Engineer: The target is a polyketide synthase dehydratase domain-containing protein from Alistipes: MLRNELYTLEQLGGGPAEGAARCFRVRLNAAHPLFAGHFPGQPVLPGVCTLDMVREALSEAVGRPCRFTAVRDCKFTAPVDPRLTQQLEISLRADAGRIDATVTDRERTVLKLKASYTDLHV

The starting binder is a nanobody: EVQVVESGGGLVQPGGSLRLSCAASGFPSGDGLMEYGWYRQAPGNQHERVAIIFPGGNTDYPDSVKGRFTISRDNAKNTGYLQMNSLKSEDTAVYYCAAASVSHRGEYYWGQGTQVTVSS

Predicted starting complex, target first:
Amino acid sequence: MLRNELYTLEQLGGGPAEGAARCFRVRLNAAHPLFAGHFPGQPVLPGVCTLDMVREALSEAVGRPCRFTAVRDCKFTAPVDPRLTQQLEISLRADAGRIDATVTDRERTVLKLKASYTDLHV
Amino acid sequence: EVQVVESGGGLVQPGGSLRLSCAASGFPSGDGLMEYGWYRQAPGNQHERVAIIFPGGNTDYPDSVKGRFTISRDNAKNTGYLQMNSLKSEDTAVYYCAAASVSHRGEYYWGQGTQVTVSS
């Protein structure tokens, strides 16, 4: 389980208004054993872990566990070294089974995602 | 159960080429959310990453192999590949594949390794 072991997630804001961006803060656990294995001497957050963070944020925004069903655009634009980056921010908009999300380290974009989603289960 | 199996290693002369395969089973079949990494270890050395392909398709390589090695994947088959060209004796090592998917919360699964030997 990655949440609450590799990272913590906190919703920061995003008004109740429909279509408003929802914002989250991620705090990374740089001591997590994953970073020793990925990669020895060169720790870097795996791209799939960043996607899991967005999925967890989406689930909180929707109020139910979600999964991605299709990826229309997914671009990792900067590496995340946990020795240099201890926090990330997620901004997402979700409506009608579609999500647009951006993950940033301050002003530096780490991930841009456009995807479709559904409930994890009924 | 998740399994990762490498294949395609062998003996090759300097300047030669090999193509390694990484078959990843037990993941949900592919909508493009797989990440693959290739790593190598020579006797007496630590593991060295030689290629990674992120879920979005971006790739990264260390300078020691850049321009000679190319990582790719076939998401429909849950298989990653490493094309190794212009091989040098320094490339002799056991090569390991690691695979991950968002559906398994980004945890890495490793194969047993495949030997690559570059020798006259």
């Amino acid at each position: 389980m990655l949440r609450n072991e590799l990272y913590t997630l906190e919703q920061l804001g995003g008004g109740p208004a429909e279509g408003a961006a929802r914002c989250f803060r991620v705090r990374l656990n740089a001591a997590h054993p994953l970073f020793a294995g990925h990669f020895p001497g060169q720790p870097v957050l795996p791209g799939v872990c960043t996607l899991d963070m967005v999925r967890e944020a989406l689930s909180e925004a929707v109020g139910r566990p979600c999964r991605f069903t299709a990826v229309r655009d997914c671009k990792f634009t900067a590496p995340v070294d946990p020795r240099l980056t201890q926090q990330l921010e997620i901004s997402l908009r979700a409506d009608a089974g579609r999500i647009d999300a951006t993950v940033t380290d301050r002003e530096r974009t780490v991930l841009k995602l456009k995807a479709s989603y559904t409930d994890l289960h009924v | 159960e998740v399994q990762v199996v490498e294949s395609g290693g062998g003996l090759v002369q300097p300047g030669g080429s090999l193509r390694l395969s990484c078959a990843a089973s037990g993941f949900p079949s592919g909508d493009g959310l797989m990440e693959y990494g290739w790593y190598r270890q020579a006797p007496g050395n630590q593991h060295e990453r030689v290629a990674i392909i992120f879920p979005g398709g971006n790739t990264d390589y260390p300078d020691s192999v850049k321009g000679r090695f190319t990582i790719s994947r076939d998401n429909a088959k849950n298989t990653g590949y490493l094309q190794m060209n212009s091989l040098k004796s320094e490339d002799t090592a056991v090569y390991y594949c690691a695979a991950a998917s968002v559906s398994h919360r980004g945890e890495y699964y490793w194969g047993q390794g495949t030997q690559v030997t570059v020798s006259s």

How does it sit?

Analyst: All structures and outcomes here are computed predictions, not laboratory measurements. Numbering is sequential along each chain, with no antibody scheme.

In CDR1, Glu35 hydrogen-bonds to the backbone of target Gly47 and Val48. CDR2 gathers around target Phe76, while CDR3 covers target His38, Pro46, Val48 and Leu51. Framework residues Tyr39 and Arg49 rest against target Phe39.

Engineer: Each step edits the incumbent, the best binder so far. What does Gly57→Asp do?

Analyst: Predicted binding is about unchanged. Neither residue at this CDR2 position keeps a steady contact with the target, and the incumbent stays.

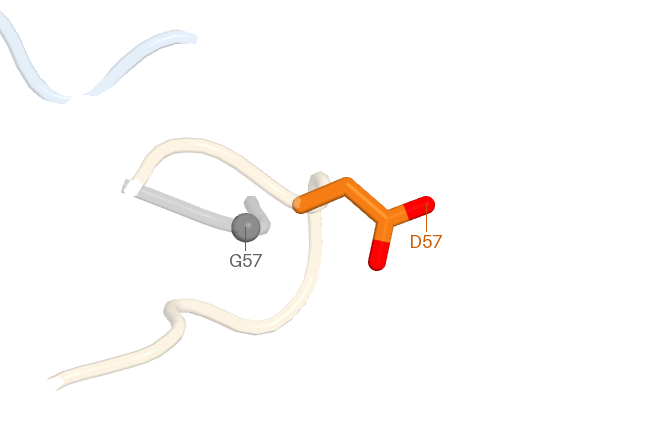
Gly57→Asp, with the old side chain gray and the new orange; target residues, blue in close-ups, are too distant to appear. In every panel, a dashed line is a polar contact in that particular model; the text counts only contacts that most of the models share.

Engineer: What about Ile52→Leu, Pro55→Leu and Ser101→Arg?

Analyst: They are predicted to weaken binding greatly. In the incumbent's CDR2, Ile52 meets target Phe39, and Pro55 nestles against target Gly47, Val48, Leu51 and Phe76. Ser101 in CDR3 grazes target Val48. The variant cannot be placed reliably, so its contacts are unknown.

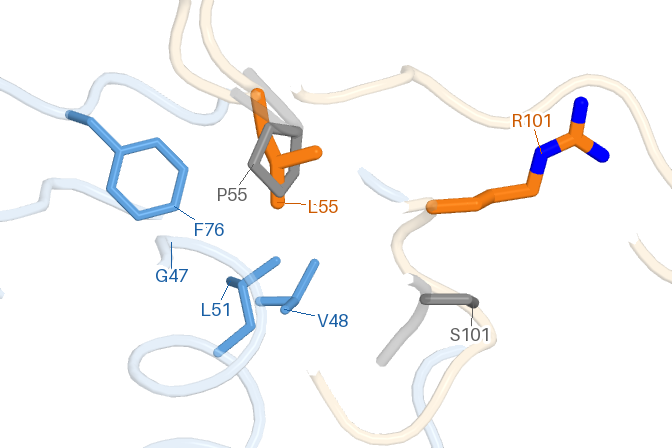
Pro55→Leu and Ser101→Arg, with target Gly47, Val48, Leu51 and Phe76.

Engineer: And Pro55→Ile with Arg105→Gly?

Analyst: This pair is expected to hurt badly. Glycine removes a CDR3 positive charge near target Arg55, yet no dependable pose emerges. Losing a rigid proline and adding a flexible glycine may loosen both loops.

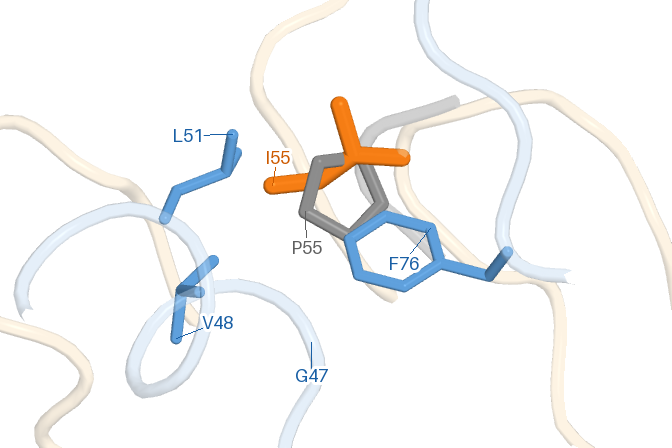
Pro55→Ile, with target Gly47, Val48, Leu51 and Phe76.

Engineer: How do Phe54→His, Pro55→Gln and Val102→Phe fare?

Analyst: Predicted binding is far weaker. Phe54 and Pro55 ordinarily lie against target Phe76, and Val102 against target Val48 and Leu51. More polar CDR2 residues may suit this hydrophobic patch poorly, but the variant's placement is too uncertain to tell.

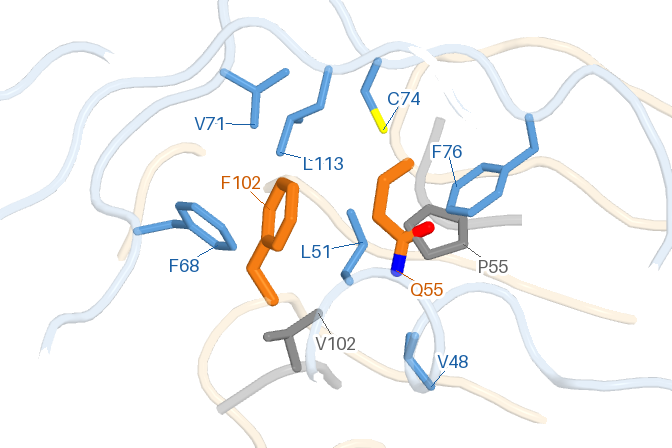
Pro55→Gln and Val102→Phe, with target residues including Val48, Leu51, Phe68 and Phe76.

Engineer: What follows from Leu33→Lys?

Analyst: It is expected to make little difference. This CDR1 position nearly lets go of target Val71. Other contacts rearrange, with binder Trp110 replacing Arg49 against target Phe39, perhaps in compensation.

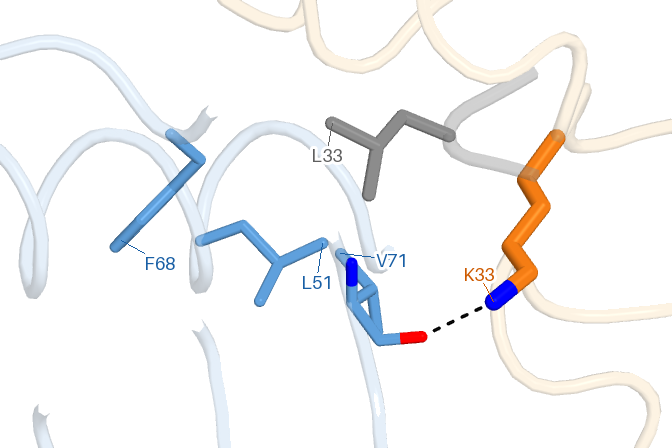
Leu33→Lys, with target Leu51, Phe68 and Val71.

Engineer: And Pro55→Gly, Gly56→Ser and Val102→Ala?

Analyst: These are predicted to weaken binding sharply, leaving no trustworthy pose. Gly56 only brushes target Cys74 and Phe76 in the incumbent. Shrinking the other two residues plausibly strips hydrophobic cover from target Val48 and Leu51.

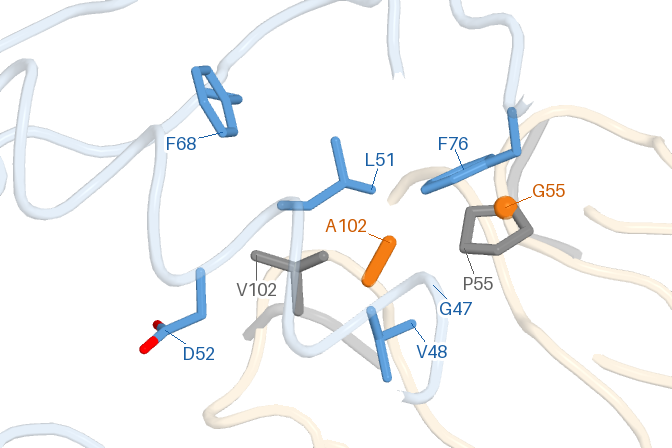
Pro55→Gly and Val102→Ala laid onto the incumbent's pose, with target residues including Val48, Leu51 and Phe76.

Engineer: What of Asn58→Ile, Ala100→Trp and Arg105→Gln?

Analyst: They are expected to hurt. Asn58 normally hydrogen-bonds to the backbone of target Phe76, and Ala100 sits against target Val48. Tryptophan may be too bulky there, outweighing any relief of repulsion from target Arg55, though the new arrangement is unresolved.

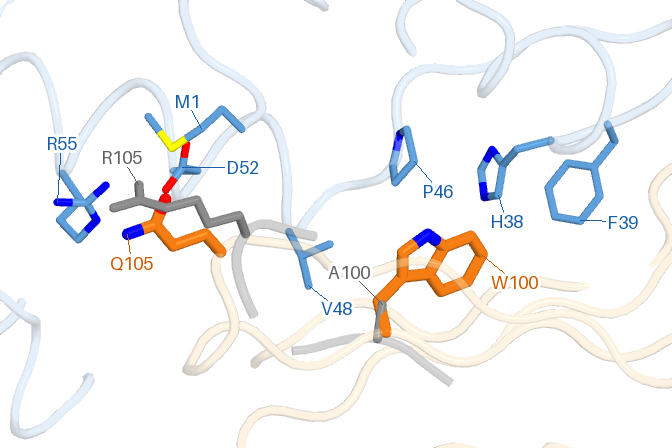
Arg105→Gln and Ala100→Trp, with target residues including His38, Val48 and Arg55.

Engineer: How about Pro55→Gln, Ser101→Ile and Arg105→Asp?

Analyst: A large loss of binding is predicted. Aspartate could in principle attract target Arg55, but the variant finds no convincing fit. Disturbing Pro55's packing is a recurring suspect, although each such step so far includes other edits.

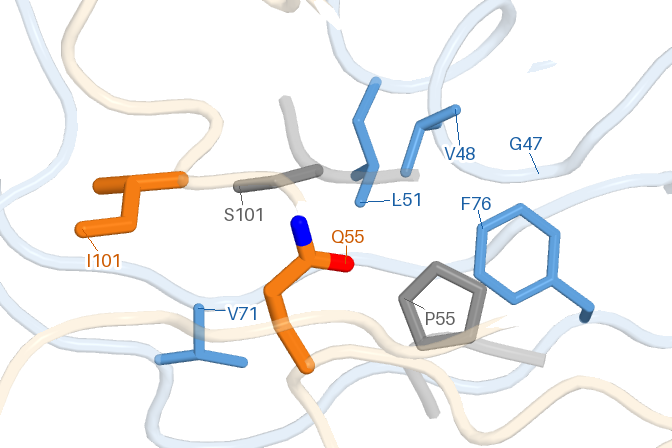
Pro55→Gln and Ser101→Ile, with target Gly47, Val48, Leu51, Val71 and Phe76.

Engineer: What do Asn58→Thr and Asp60→His do?

Analyst: They are predicted to strengthen binding, and both CDR2 edits enter the incumbent. Thr58 keeps asparagine's packing and backbone hydrogen bond with target Phe76. His60 lightly touches target Pro79, where aspartate has no steady contact. That small difference does not clearly explain the gain.

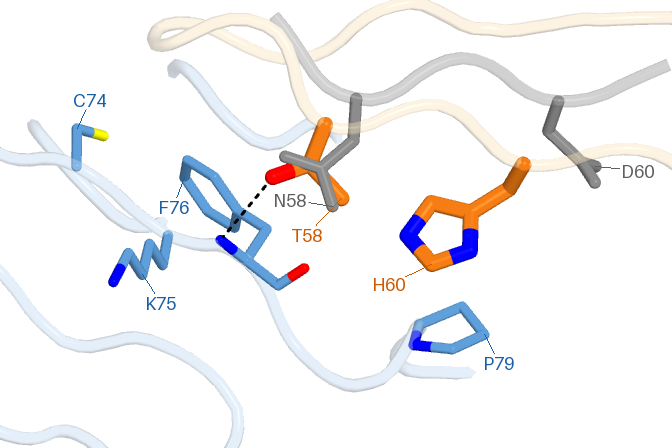
Asn58→Thr and Asp60→His, with target Cys74, Lys75, Phe76 and Pro79.

Engineer: And Phe54→Tyr?

Analyst: Predicted binding holds level, so Phe54 stays. Either ring lies against target Gly47 and Phe76, suggesting that the hydroxyl is simply tolerated. Binder His60 gains a hydrogen bond, while Pro55 and Ala100 lose some packing.

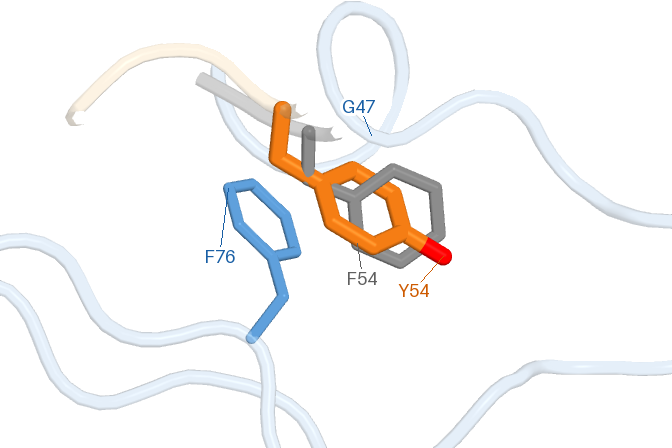
Phe54→Tyr, with target Gly47 and Phe76.

Engineer: What about Asp31→Arg with Tyr108→Phe?

Analyst: The expected effect is neutral, and neither is kept. Position 31 in CDR1 has no lasting contact either way. In CDR3, Phe108 retains tyrosine's packing against target His38 and Pro46 and adds target Val48, so the hydroxyl seems dispensable.

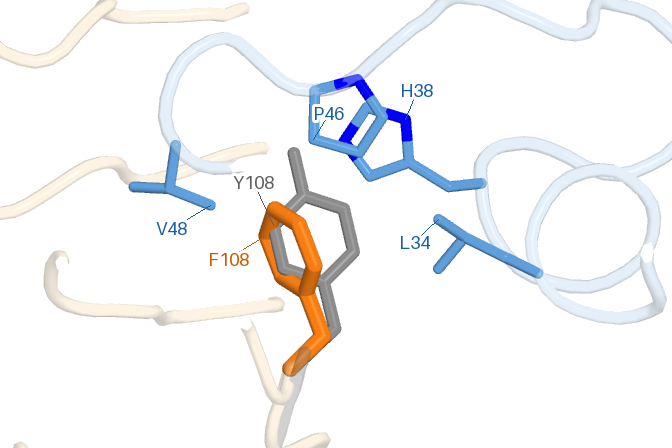
Tyr108→Phe, with target Leu34, His38, Pro46 and Val48.

Engineer: And Glu35→Phe, Phe54→Leu and Tyr108→Asn?

Analyst: Together they are expected to hurt severely, and no reliable pose remains. Phenylalanine's side chain cannot reproduce glutamate's hydrogen bonds to the backbone of target Gly47 and Val48. The other edits remove rings that cover target Phe76 and His38. Any of these losses could matter.

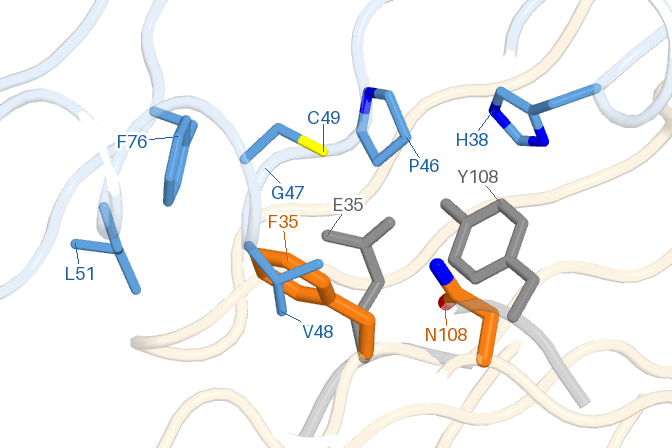
Glu35→Phe and Tyr108→Asn laid onto the incumbent's pose, with target residues including His38, Pro46, Gly47 and Val48.

Engineer: How does Ser103→Tyr fare?

Analyst: It is expected to help, and it joins the incumbent. Serine makes no steady contact from this CDR3 position, whereas tyrosine lies against target Val71 and hydrogen-bonds to its backbone. The longer reach apparently outweighs binder Val102 losing touch with target Val48.

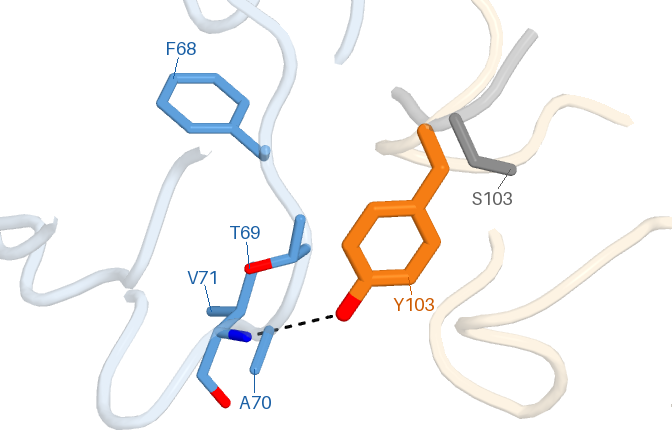
Ser103→Tyr, with the old binder laid onto the new pose beside target Phe68, Thr69, Ala70 and Val71.

Engineer: What of Leu33→Asp, Tyr61→Arg and Tyr103→Phe?

Analyst: This step is predicted to weaken binding. Asp33 gives up most of leucine's contact with target Val71. Phe103, lacking the hydroxyl, loses the hydrogen bond there and settles against target Phe68 and Thr69. Binder position 61 stays out of steady contact, so the looser hold on target Val71 is a plausible cause.

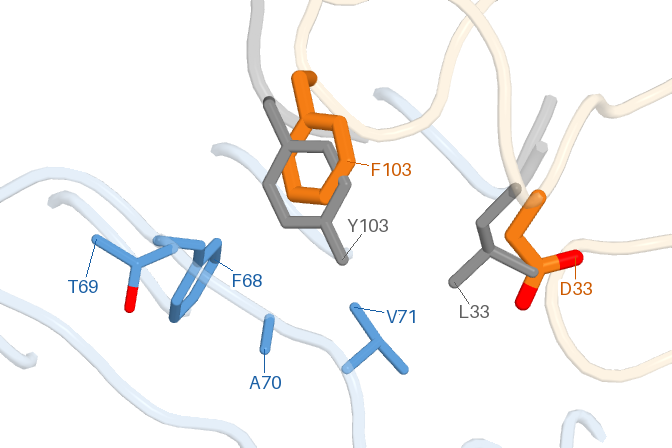
Tyr103→Phe and Leu33→Asp, with target Phe68, Thr69, Ala70 and Val71.

Engineer: And Gly32→Asp, Val102→Phe and Arg105→Leu?

Analyst: Binding is predicted to strengthen, and all three are carried forward. Where Val102 meets only target Leu51, phenylalanine also reaches target Val48, Asp52 and Phe68. Leu105 removes the like charge near target Arg55 and rests on target Leu2, Val48 and Asp52. Position 32 makes no steady contact either way.

The pose also shifts, and binder His60 gains packing with target Thr77 and a hydrogen bond to the backbone of target Phe76. Fuller packing and less repulsion probably contribute, but no edit is isolated.

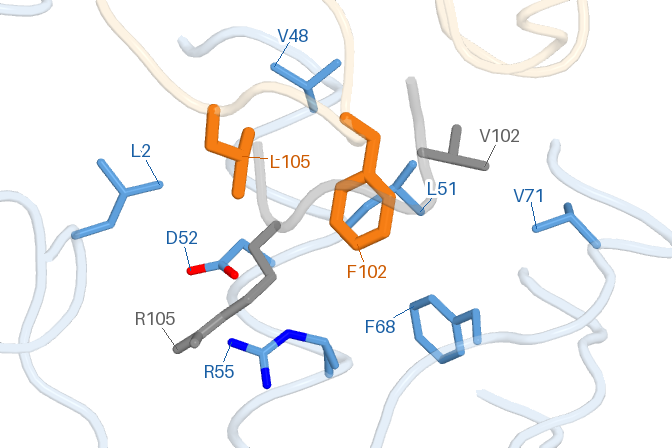
Val102→Phe and Arg105→Leu, with target residues including Leu2, Val48, Leu51, Asp52, Arg55 and Phe68.

Engineer: What about Pro28→Ala, Leu33→Ile and Glu107→Arg?

Analyst: They are expected to hurt. Leu33 now touches target Leu51 and Val71, and isoleucine, branching nearer the backbone, holds neither. Arg107 loses glutamate's faint contact with target Leu34. Position 28 lies off the interface, though replacing proline might alter CDR1's shape.

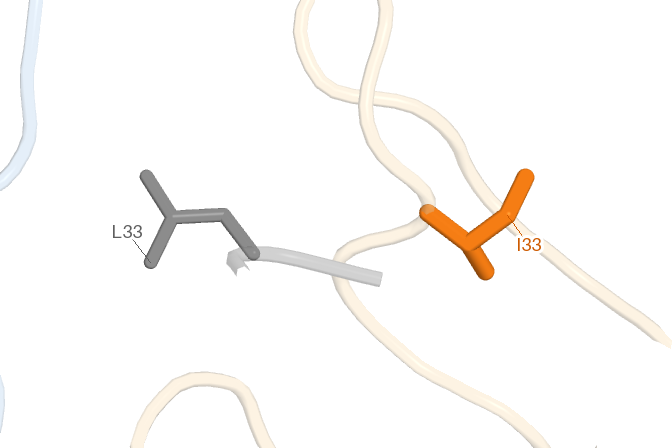
Leu33→Ile, with the old binder laid onto the new pose and no target residue near enough to draw.

Engineer: And Pro55→Val?

Analyst: Predicted binding is much the same, so proline stays. Valine keeps target Leu51 and gains target Cys74, while giving up target Gly47, Val48 and Phe76. Proline is therefore replaceable in this incumbent, and a compact hydrophobic residue may suffice.

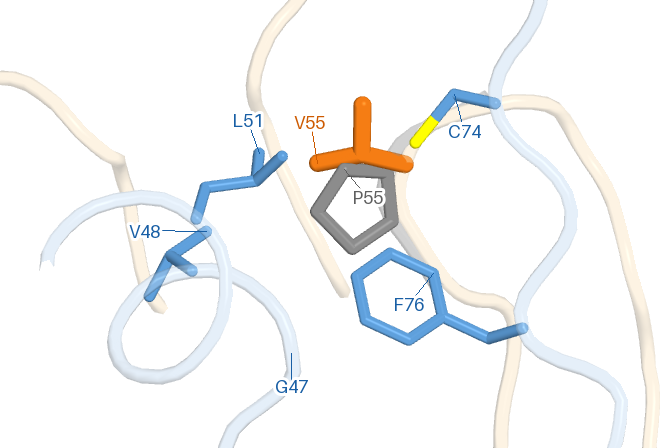
Pro55→Val, with target Gly47, Val48, Leu51, Cys74 and Phe76.

Engineer: How do Gly56→Ala, Thr58→Glu and Leu105→Ala fare?

Analyst: They are predicted to weaken binding. Ala56 sits more snugly against target Cys74 and Phe76, and Glu58 preserves the backbone hydrogen bond. However, Ala105 no longer reaches target Leu2 or Val48, and binder His60 and Phe102 also lose contacts. Thinner packing around target Val48 may be part of the cost.

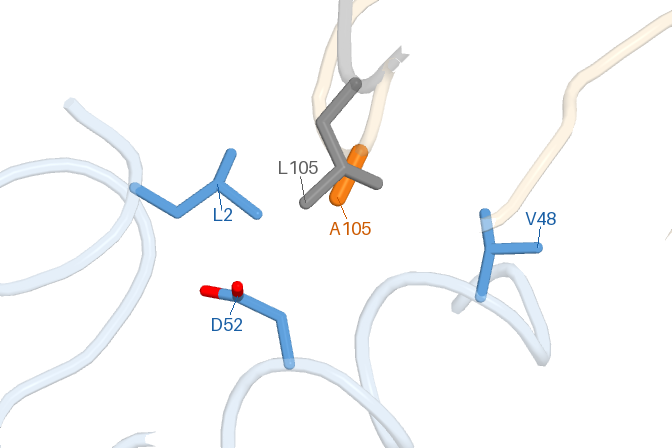
Leu105→Ala, with target Leu2, Val48 and Asp52.

Engineer: Which design comes out best?

Analyst: The incumbent carrying Gly32→Asp, Asn58→Thr, Asp60→His, Val102→Phe, Ser103→Tyr and Arg105→Leu. It is predicted to bind far better than the start, with a confidently modelled interface.

Its sequence is: EVQVVESGGGLVQPGGSLRLSCAASGFPSGDDLMEYGWYRQAPGNQHERVAIIFPGGTTHYPDSVKGRFTISRDNAKNTGYLQMNSLKSEDTAVYYCAAASFYHLGEYYWGQGTQVTVSS

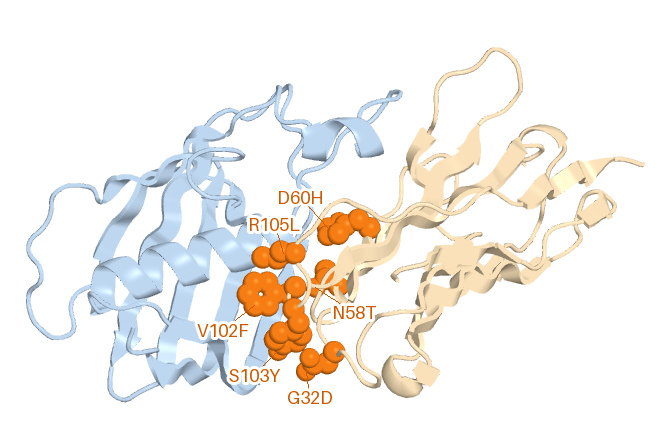
The final complex, with the target pale blue, the binder pale orange and side chains that differ from the start as orange spheres.

Engineer: What does this target want from a binder?

Analyst: The predictions favor hydrophobic cover over target Val48, Leu51 and Phe76. On the binder, that means compact proline or valine at 55, small Ala100, and the larger Phe102 and Leu105 together. Phenylalanine or tyrosine serves at 54, and also at 108 against target His38 and Pro46.

They also favor hydrogen bonds to the target's backbone, from binder Glu35 to target Gly47 and Val48, and from binder Thr58 and His60 to target Phe76. Binder Tyr103 is expected to help as a single edit, although its bond to target Val71 is not among the final pose's steady contacts.

The predictions disfavor combinations that put glycine, glutamine, leucine or isoleucine at 55, shrink 102 or Leu105, crowd 100, loosen the hold on target Val71, or remove Glu35 along with the rings at 54 and 108. Those warnings all come from grouped edits, so each residue's share remains an inference.